Biochemist: The target is the Domain of unknown function DB domain-containing protein from Rhabditida: MACCEDRHLPDSCLSKCTYRTYTREALQAMYFRTDKCPMQAAADIQFCAAQGRDHRDCCARNGVTTTLAGNKCLTFCDQRPGNITQLDFSYLSCYERFDNMKQCFWSAVNAEHGRLPPRRFGSF

The starting minibinder is: SMSPEDRRIMRELREYIRLLRRVARTTRDPEARKEALRVAYLLLIILRAFEEIFRRARERGGLSPRDLAWLRIARAYFYAYKRAFERFVEEFLN

The two are predicted to dock like this:
């Protein structure tokens, strides 16, 4: 939650800043504008979920590159500041590995802080 | 300059999306509703990609090599997610 608040995301987006609520369904709703959180906020939410770090090694081991888009999906796993990728339609299949990416982000939180209580520490 | 294949793909996309939206409105199975919407939205993204490629091509006066590369990608996505549509039909519609 602190990261998403520090990036000045609207309240409609702050509700998506947990590992439980940041889902493929939420992204779909944002893309098709059936959610008040605008899709352009997704970059900030992803940055916060990944703790602004590079998770490409975990993502590669966790099958993130096994879609039609291949290795370009690792872009979503490298969330270090200054990495700006112009997204286009060719990234669509990366969506199928969203949970695999999120597992890597969540694992990094667990490794840093040991065991985490549910939900309260799942906010970013 | 739209090929017969691309015209057929866009027609099938529209058909699949209509069916999936109907299922989402009428089903009592929450898992069927969730999956129907998921597949419908993916197919809609693909349809919009085809529409945008051909819109740009009309504005330019023809298909460029870049447009053809994007069409190859869009076709690959169609065939991959057509399998997702077929699995949905098998699992939820009998």
């Amino acid at each position: 939650m602190a990261c998403c608040e520090d990036r000045h995301l609207p309240d409609s987006c702050l509700s998506k800043c947990t590992y439980r609520t940041y889902t493929r369904e939420a992204l779909q709703a944002m893309y098709f504008r059936t959610d008040k959180c605008p899709m352009q906020a997704a970059a900030d939410i992803q940055f916060c979920a990944a703790q602004g770090r590079d998770h490409r090694d975990c993502c590669a081991r966790n099958g993130v590159t096994t879609t039609l888009a291949g290795n370009k999906c690792l872009t979503f796993c490298d969330q270090r500041p200054g990495n700006i990728t112009q997204l286009d339609f060719s990234y669509l299949s990366c969506y199928e590995r969203f949970d695999n990416m999120k597992q890597c982000f969540w694992s990094a939180v667990n490794a840093e802080h040991g065991r985490l209580p549910p939900r309260r520490f799942g906010s970013f | 300059s739209m090929s017969p294949e691309d015209r057929r793909i866009m027609r099938e996309l529209r058909e699949y999306i209509r069916l999936l939206r109907r299922v989402a409105r009428t089903t009592r199975d929450p898992e069927a509703r969730k999956e129907a919407l998921r597949v419908a939205y993916l197919l809609l993204i693909i349809l919009r990609a085809f529409e945008e490629i051909f819109r740009r091509a009309r504005e330019r006066g023809g298909l460029s090599p870049r447009d053809l590369a994007w069409l190859r990608i869009a076709r690959a996505y169609f065939y991959a997610y057509k399998r997702a549509f077929e699995r949905f039909v098998e699992e939820f519609l009998n």

Structural biologist: All structures and binding changes here are computed predictions, not measurements.

Biochemist: The first step changes binder alanine 80, which has no steady target contact, to phenylalanine. Is this helix 3 replacement likely to hurt?

Structural biologist: No, predicted binding stays about the same. The ring reaches target Leu68, and binder Tyr81 meets target Ser93, apparently adding little. The start remains our reference, the best design so far.

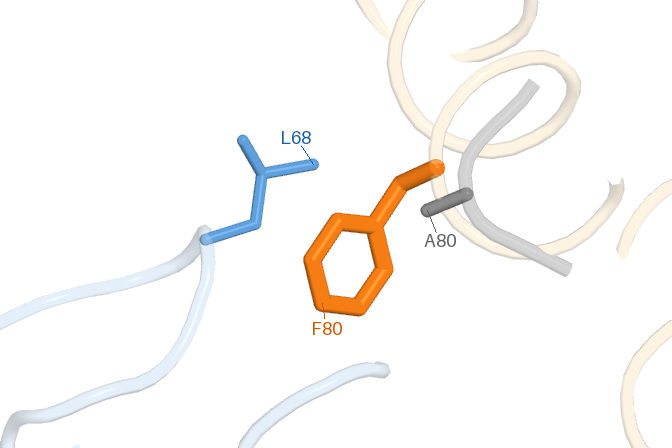
Alanine 80 to phenylalanine beside target Leu68, with the old side chain gray, the new orange and target residues blue. In every panel, a dashed line is a polar contact in that particular model; the text goes by what most predictions agree on, which may be fewer bonds.

Biochemist: Binder Tyr77, in helix 3, touches target Leu68 and Phe89 and hydrogen-bonds to Ser90, Leu92 and Ser93. Up, down or flat after tyrosine 77 to arginine?

Structural biologist: Far down in the prediction, with no reliable bound arrangement. A flexible, charged chain probably cannot reproduce the ring's packing and hydrogen bonds.

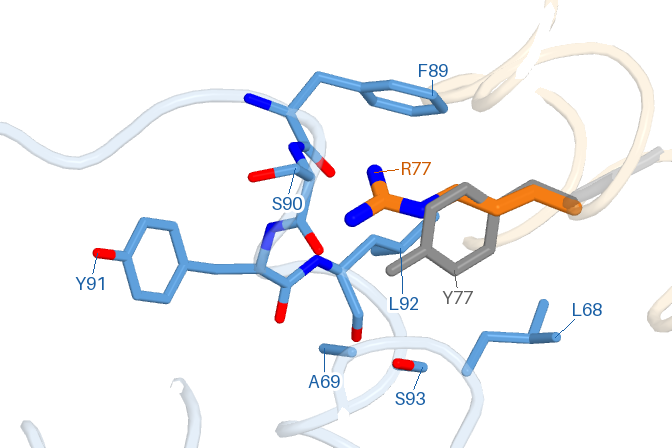
Tyrosine 77 to arginine, overlaid on the reference pose near target Ser90, Leu92 and Ser93.

Biochemist: In binder helix 2, Leu37 grazes target Gln28, while Ile46 rests against target Phe89 and Leu92. Would leucine 37 to glutamine with isoleucine 46 to lysine be worth keeping?

Structural biologist: No, predicted binding falls sharply, and the binder's placement is uncertain. Charge against hydrophobic residues may be responsible, but the replacements aren't separated.

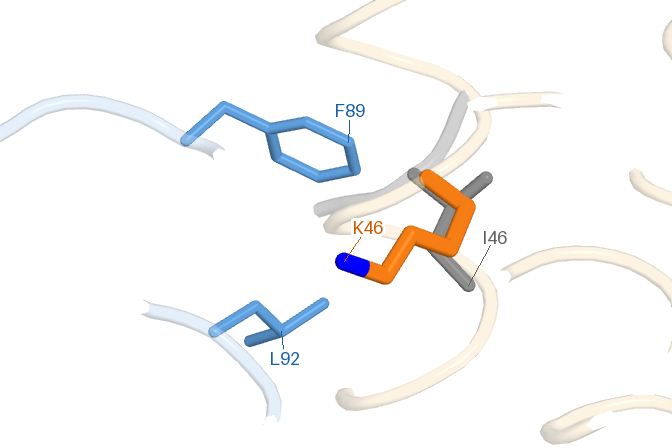
Isoleucine 46 to lysine, overlaid on the reference pose near target Phe89 and Leu92.

Biochemist: At that same peripheral binder position, is leucine 37 to tyrosine worth it?

Structural biologist: Not for binding; little change is expected. Tyrosine finds no lasting target contact, which probably explains the tie.

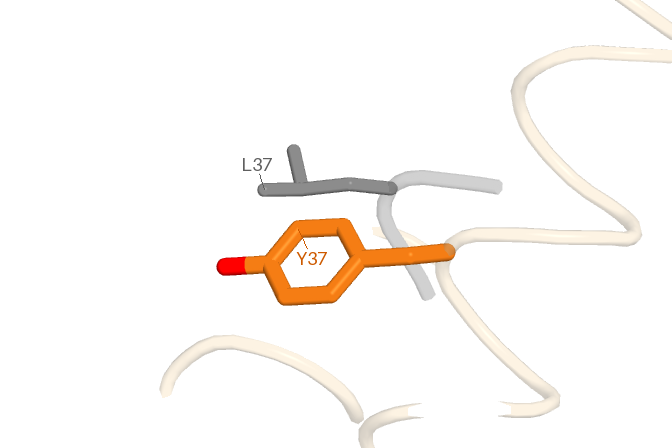
Leucine 37 to tyrosine, with no target residue close enough to draw.

Biochemist: Binder Arg38, in helix 2, forms a salt bridge with target Glu96 but sits near positively charged target Arg24. True or false: arginine 38 to leucine beats the reference.

Structural biologist: False, it is predicted to underperform, without a dependable pose. Losing the salt bridge may outweigh relieving the repulsion.

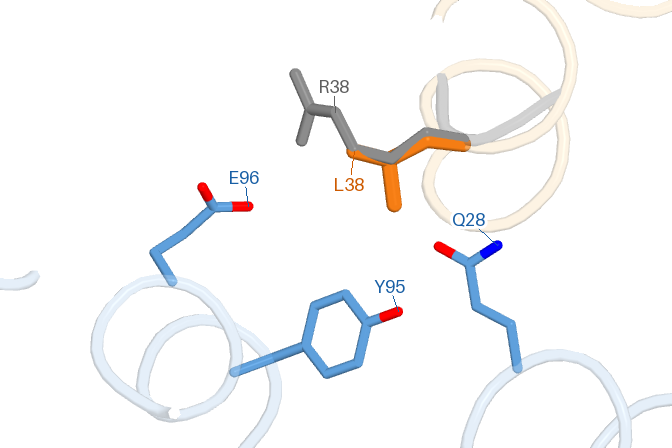
Arginine 38 to leucine, overlaid on the reference pose near target Gln28, Tyr95 and Glu96.

Biochemist: Binder Ile45, in helix 2, nestles among target Tyr31, Phe32, Phe89 and Leu92. Say whether isoleucine 45 to methionine, with the hydrogen-bonding tyrosine 77 changed to leucine, raises binding.

Structural biologist: It doesn't; predicted binding drops, and the new contacts are uncertain. Losing tyrosine's ring and hydroxyl is a plausible cause, though methionine may contribute.

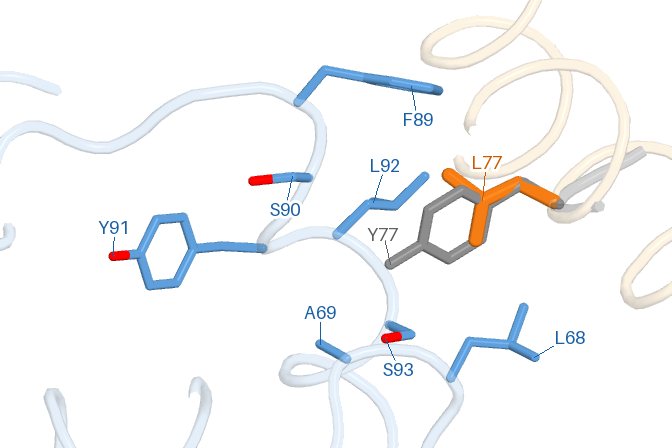
Tyrosine 77 to leucine near target Phe89, Ser90 and Ser93.

Biochemist: Binder Tyr41, in helix 2, lies against target Gln28 and Phe32, while binder Ala80 lacks a partner. Is tyrosine 41 to tryptophan with alanine 80 to histidine likely to hurt?

Structural biologist: No, it is predicted to help, and both enter the reference. Tryptophan keeps those contacts and adds target Tyr95; histidine reaches target Leu68. Broader packing may explain the gain, but neither earns the credit alone.

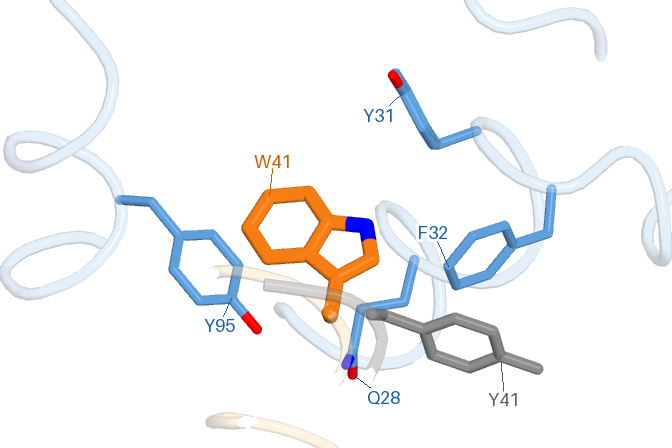
Tyrosine 41 to tryptophan near target Gln28, Phe32 and Tyr95.

Biochemist: Binder Leu42, in helix 2, now touches target Leu92 and Tyr95. Up, down or flat after leucine 42 to tyrosine?

Structural biologist: Up, by a large predicted margin, making this the reference. Tyrosine retains both contacts and hydrogen-bonds to the target's Glu96 backbone, which leucine's side chain cannot do. That probably helps secure the interface. Binder Trp41 also gains target Arg24, and binder His80 hydrogen-bonds to target Glu96.

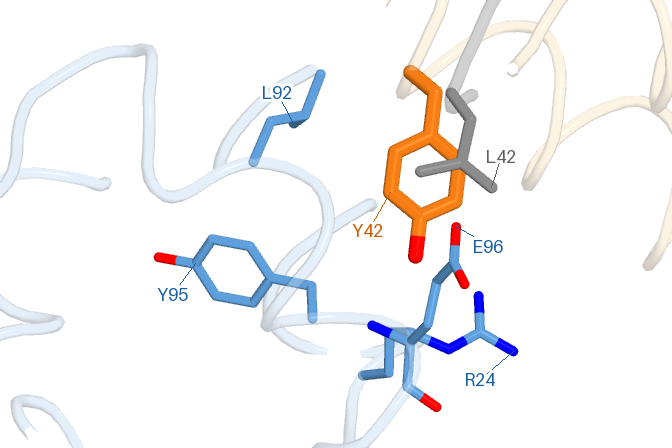
Leucine 42 to tyrosine near target Leu92, Tyr95 and Glu96.

Biochemist: Binder Tyr81, in helix 3, contacts target Leu92 and hydrogen-bonds to Glu96. Would tyrosine 81 to serine be worth keeping?

Structural biologist: No, modelled binding declines. Serine seems too short to reach the target. Contacts shift elsewhere too, and binder Tyr42 loses its bond to the target backbone.

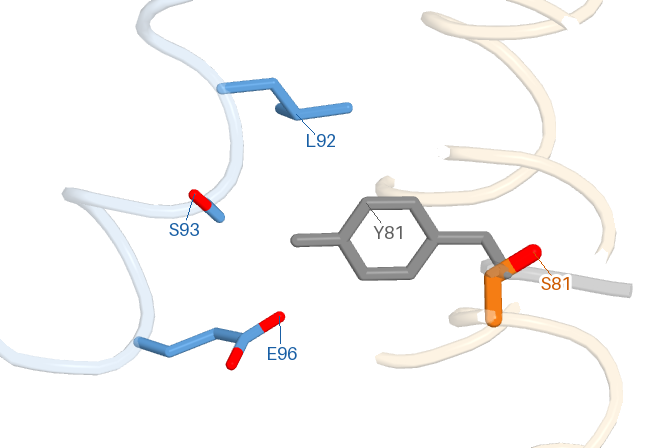
Tyrosine 81 to serine near target Leu92, Ser93 and Glu96.

Biochemist: Binder Ile46 still leans on target Phe89 and Leu92. Is isoleucine 46 to threonine worth it?

Structural biologist: Probably, yes. A gain is predicted, and the reference takes it on. Threonine keeps only target Phe89, while binder Tyr42 shifts its packing from target Tyr95 to Glu96. A smaller side chain may let the helix settle, though the contacts don't clearly explain the gain.

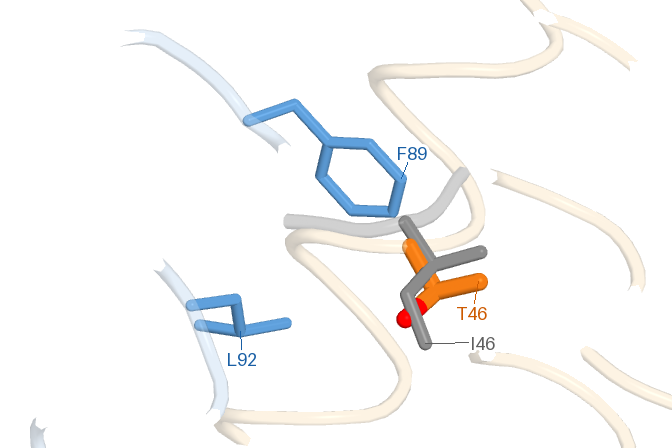
Isoleucine 46 to threonine near target Phe89 and Leu92.

Biochemist: Binder Arg48, in helix 2, hydrogen-bonds to target Tyr31; binder Trp70, in helix 3, covers target Asp88, Phe89 and Ser90. True or false: arginine 48 to leucine with tryptophan 70 to histidine outperforms the reference.

Structural biologist: False, weaker binding is predicted. Leucine only brushes target Tyr31, and histidine retains just target Phe89, which binder Ile45 and Thr46 no longer touch. Either replacement could be responsible.

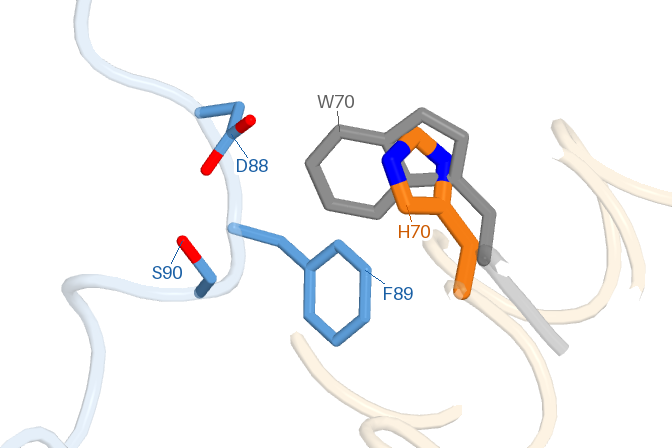
Tryptophan 70 to histidine near target Asp88, Phe89 and Ser90.

Biochemist: Binder Tyr77 now hydrogen-bonds to the target's Ser90 backbone and to both backbone and side chain of Ser93. Say whether tyrosine 77 to phenylalanine raises binding.

Structural biologist: It doesn't; it lowers predicted binding. The ring keeps its packing partners but the hydrogen bonds vanish, suggesting that the hydroxyl itself matters.

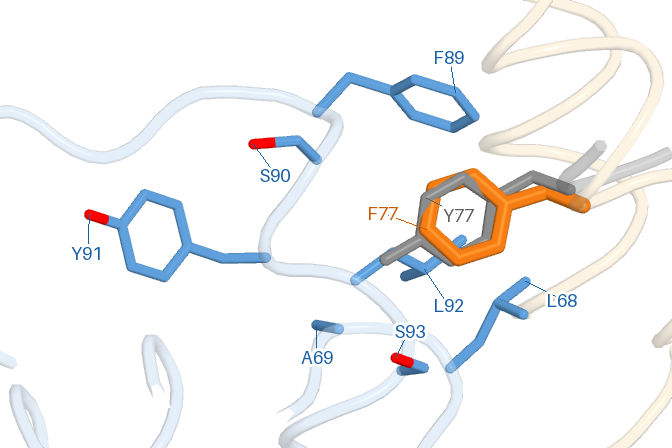
Tyrosine 77 to phenylalanine near target Ser90, Leu92 and Ser93.

Biochemist: Binder Phe92, in helix 3, makes no consistent target contact. Is phenylalanine 92 to tyrosine likely to hurt?

Structural biologist: No, the modelled interaction stays about level, probably because tyrosine doesn't engage the target either.

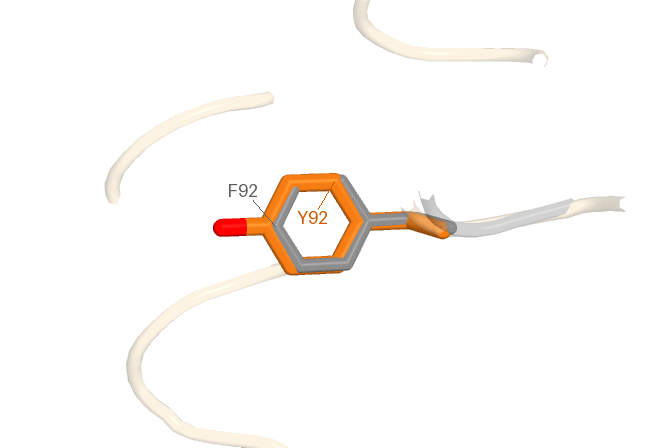
Phenylalanine 92 to tyrosine, with no target residue close enough to draw.

Biochemist: In binder helix 3, Ile73 meets target Phe89 and Ser90, and Tyr81 meets target Leu92 and Glu96. Up, down or flat after isoleucine 73 to valine with tyrosine 81 to leucine?

Structural biologist: Steeply down, by prediction, with no trustworthy pose. Both side chains shrink and a hydroxyl disappears, plausibly costing packing and a hydrogen bond, but this step cannot apportion the loss.

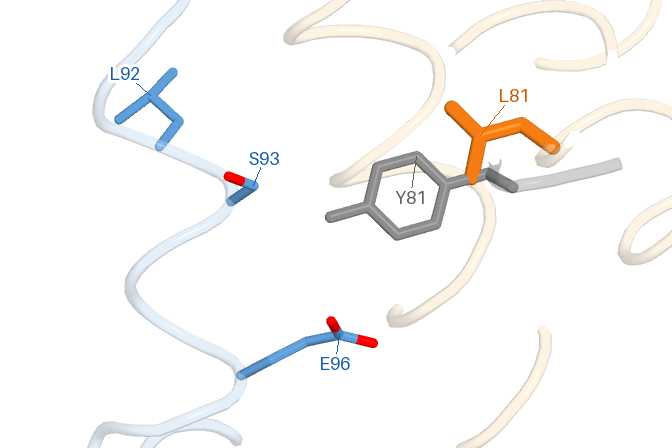
Tyrosine 81 to leucine near target Leu92, Ser93 and Glu96.

Biochemist: In binder helix 2, Ala40 has no steady partner, while Trp41 spans target Arg24, Gln28, Tyr31, Phe32 and Tyr95. Would alanine 40 to isoleucine with tryptophan 41 to valine be worth keeping?

Structural biologist: Not especially; predicted binding barely changes, so the reference stands. Isoleucine finds no partner, valine keeps only target Gln28 and Phe32, and binder Lys34 loses its salt bridge to target Glu25. The contacts don't explain the tie.

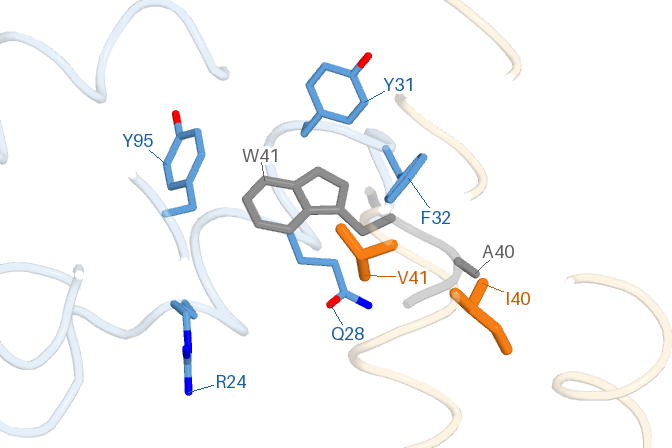
Tryptophan 41 to valine and alanine 40 to isoleucine, with target Gln28, Phe32 and Tyr95.

Biochemist: Binder Tyr42 touches target Leu92 and bonds to the Glu96 backbone. Is returning tyrosine 42 to leucine worth it?

Structural biologist: Probably not; a large fall is predicted. Leucine contacts target Leu92 and Tyr95 without the hydrogen bond, and binder Trp41 loses target Arg24. This again suggests that tyrosine's reach and hydroxyl matter.

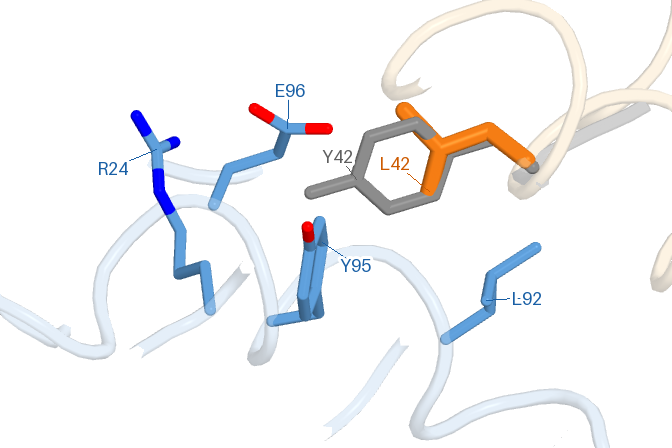
Tyrosine 42 to leucine near target Leu92, Tyr95 and Glu96.

Biochemist: Binder His80 touches target Leu68 and hydrogen-bonds to Glu96. True or false: histidine 80 to leucine beats the reference.

Structural biologist: False, they roughly tie in predicted binding, so histidine stays. Leucine keeps target Leu68 without the hydrogen bond, which therefore seems dispensable.

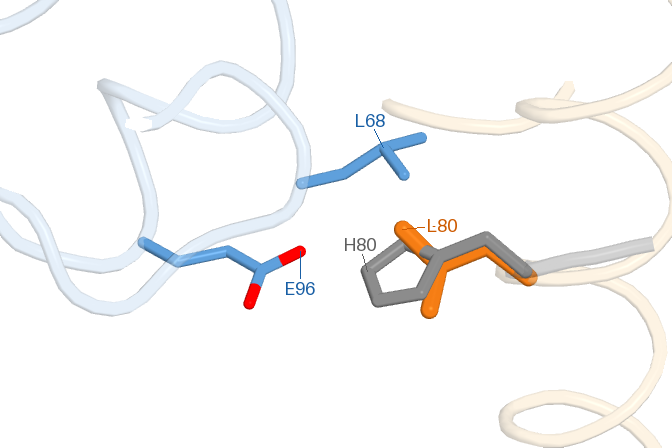
Histidine 80 to leucine near target Leu68 and Glu96.

Biochemist: Which design ranks best overall?

Structural biologist: The one carrying Trp41, Tyr42, Thr46 and His80, predicted to bind far better than the start, with a confidently modelled interface: SMSPEDRRIMRELREYIRLLRRVARTTRDPEARKEALRVAWYLLITLRAFEEIFRRARERGGLSPRDLAWLRIARAYFYHYKRAFERFVEEFLN

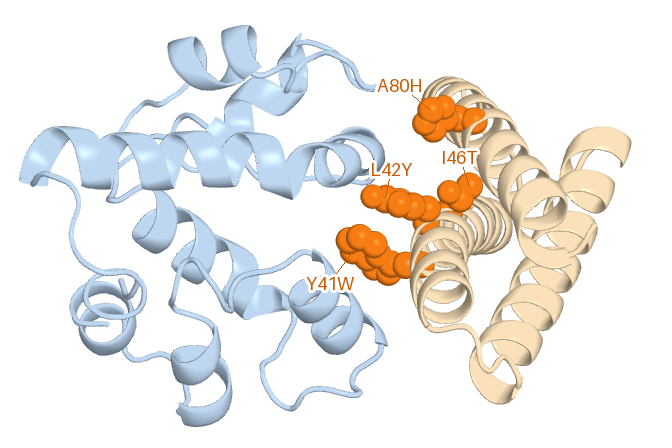
The final complex, with the target pale blue, the binder pale orange and side chains differing from the start as orange spheres.

Biochemist: What does this target want from a binder?

Structural biologist: The predictions favor tyrosines that both pack and hydrogen-bond: binder Tyr42 at the target's Glu96 backbone, binder Tyr77 at target Ser90 and Ser93, and binder Tyr81 at target Leu92 and Glu96. Around target Phe89, they favor threonine over isoleucine at binder position 46. Keeping the binder's hydrophobic Ile45, Trp70 and Ile73 there, and its Arg48 against target Tyr31, also looks sensible, though that evidence comes from paired replacements.

They argue against giving up those tyrosines, swapping binder Arg38 for leucine and, less certainly, putting lysine at 46. Binder positions 37, 41, 80 and 92 appear more tolerant, and extra contacts alone do not guarantee better predicted binding.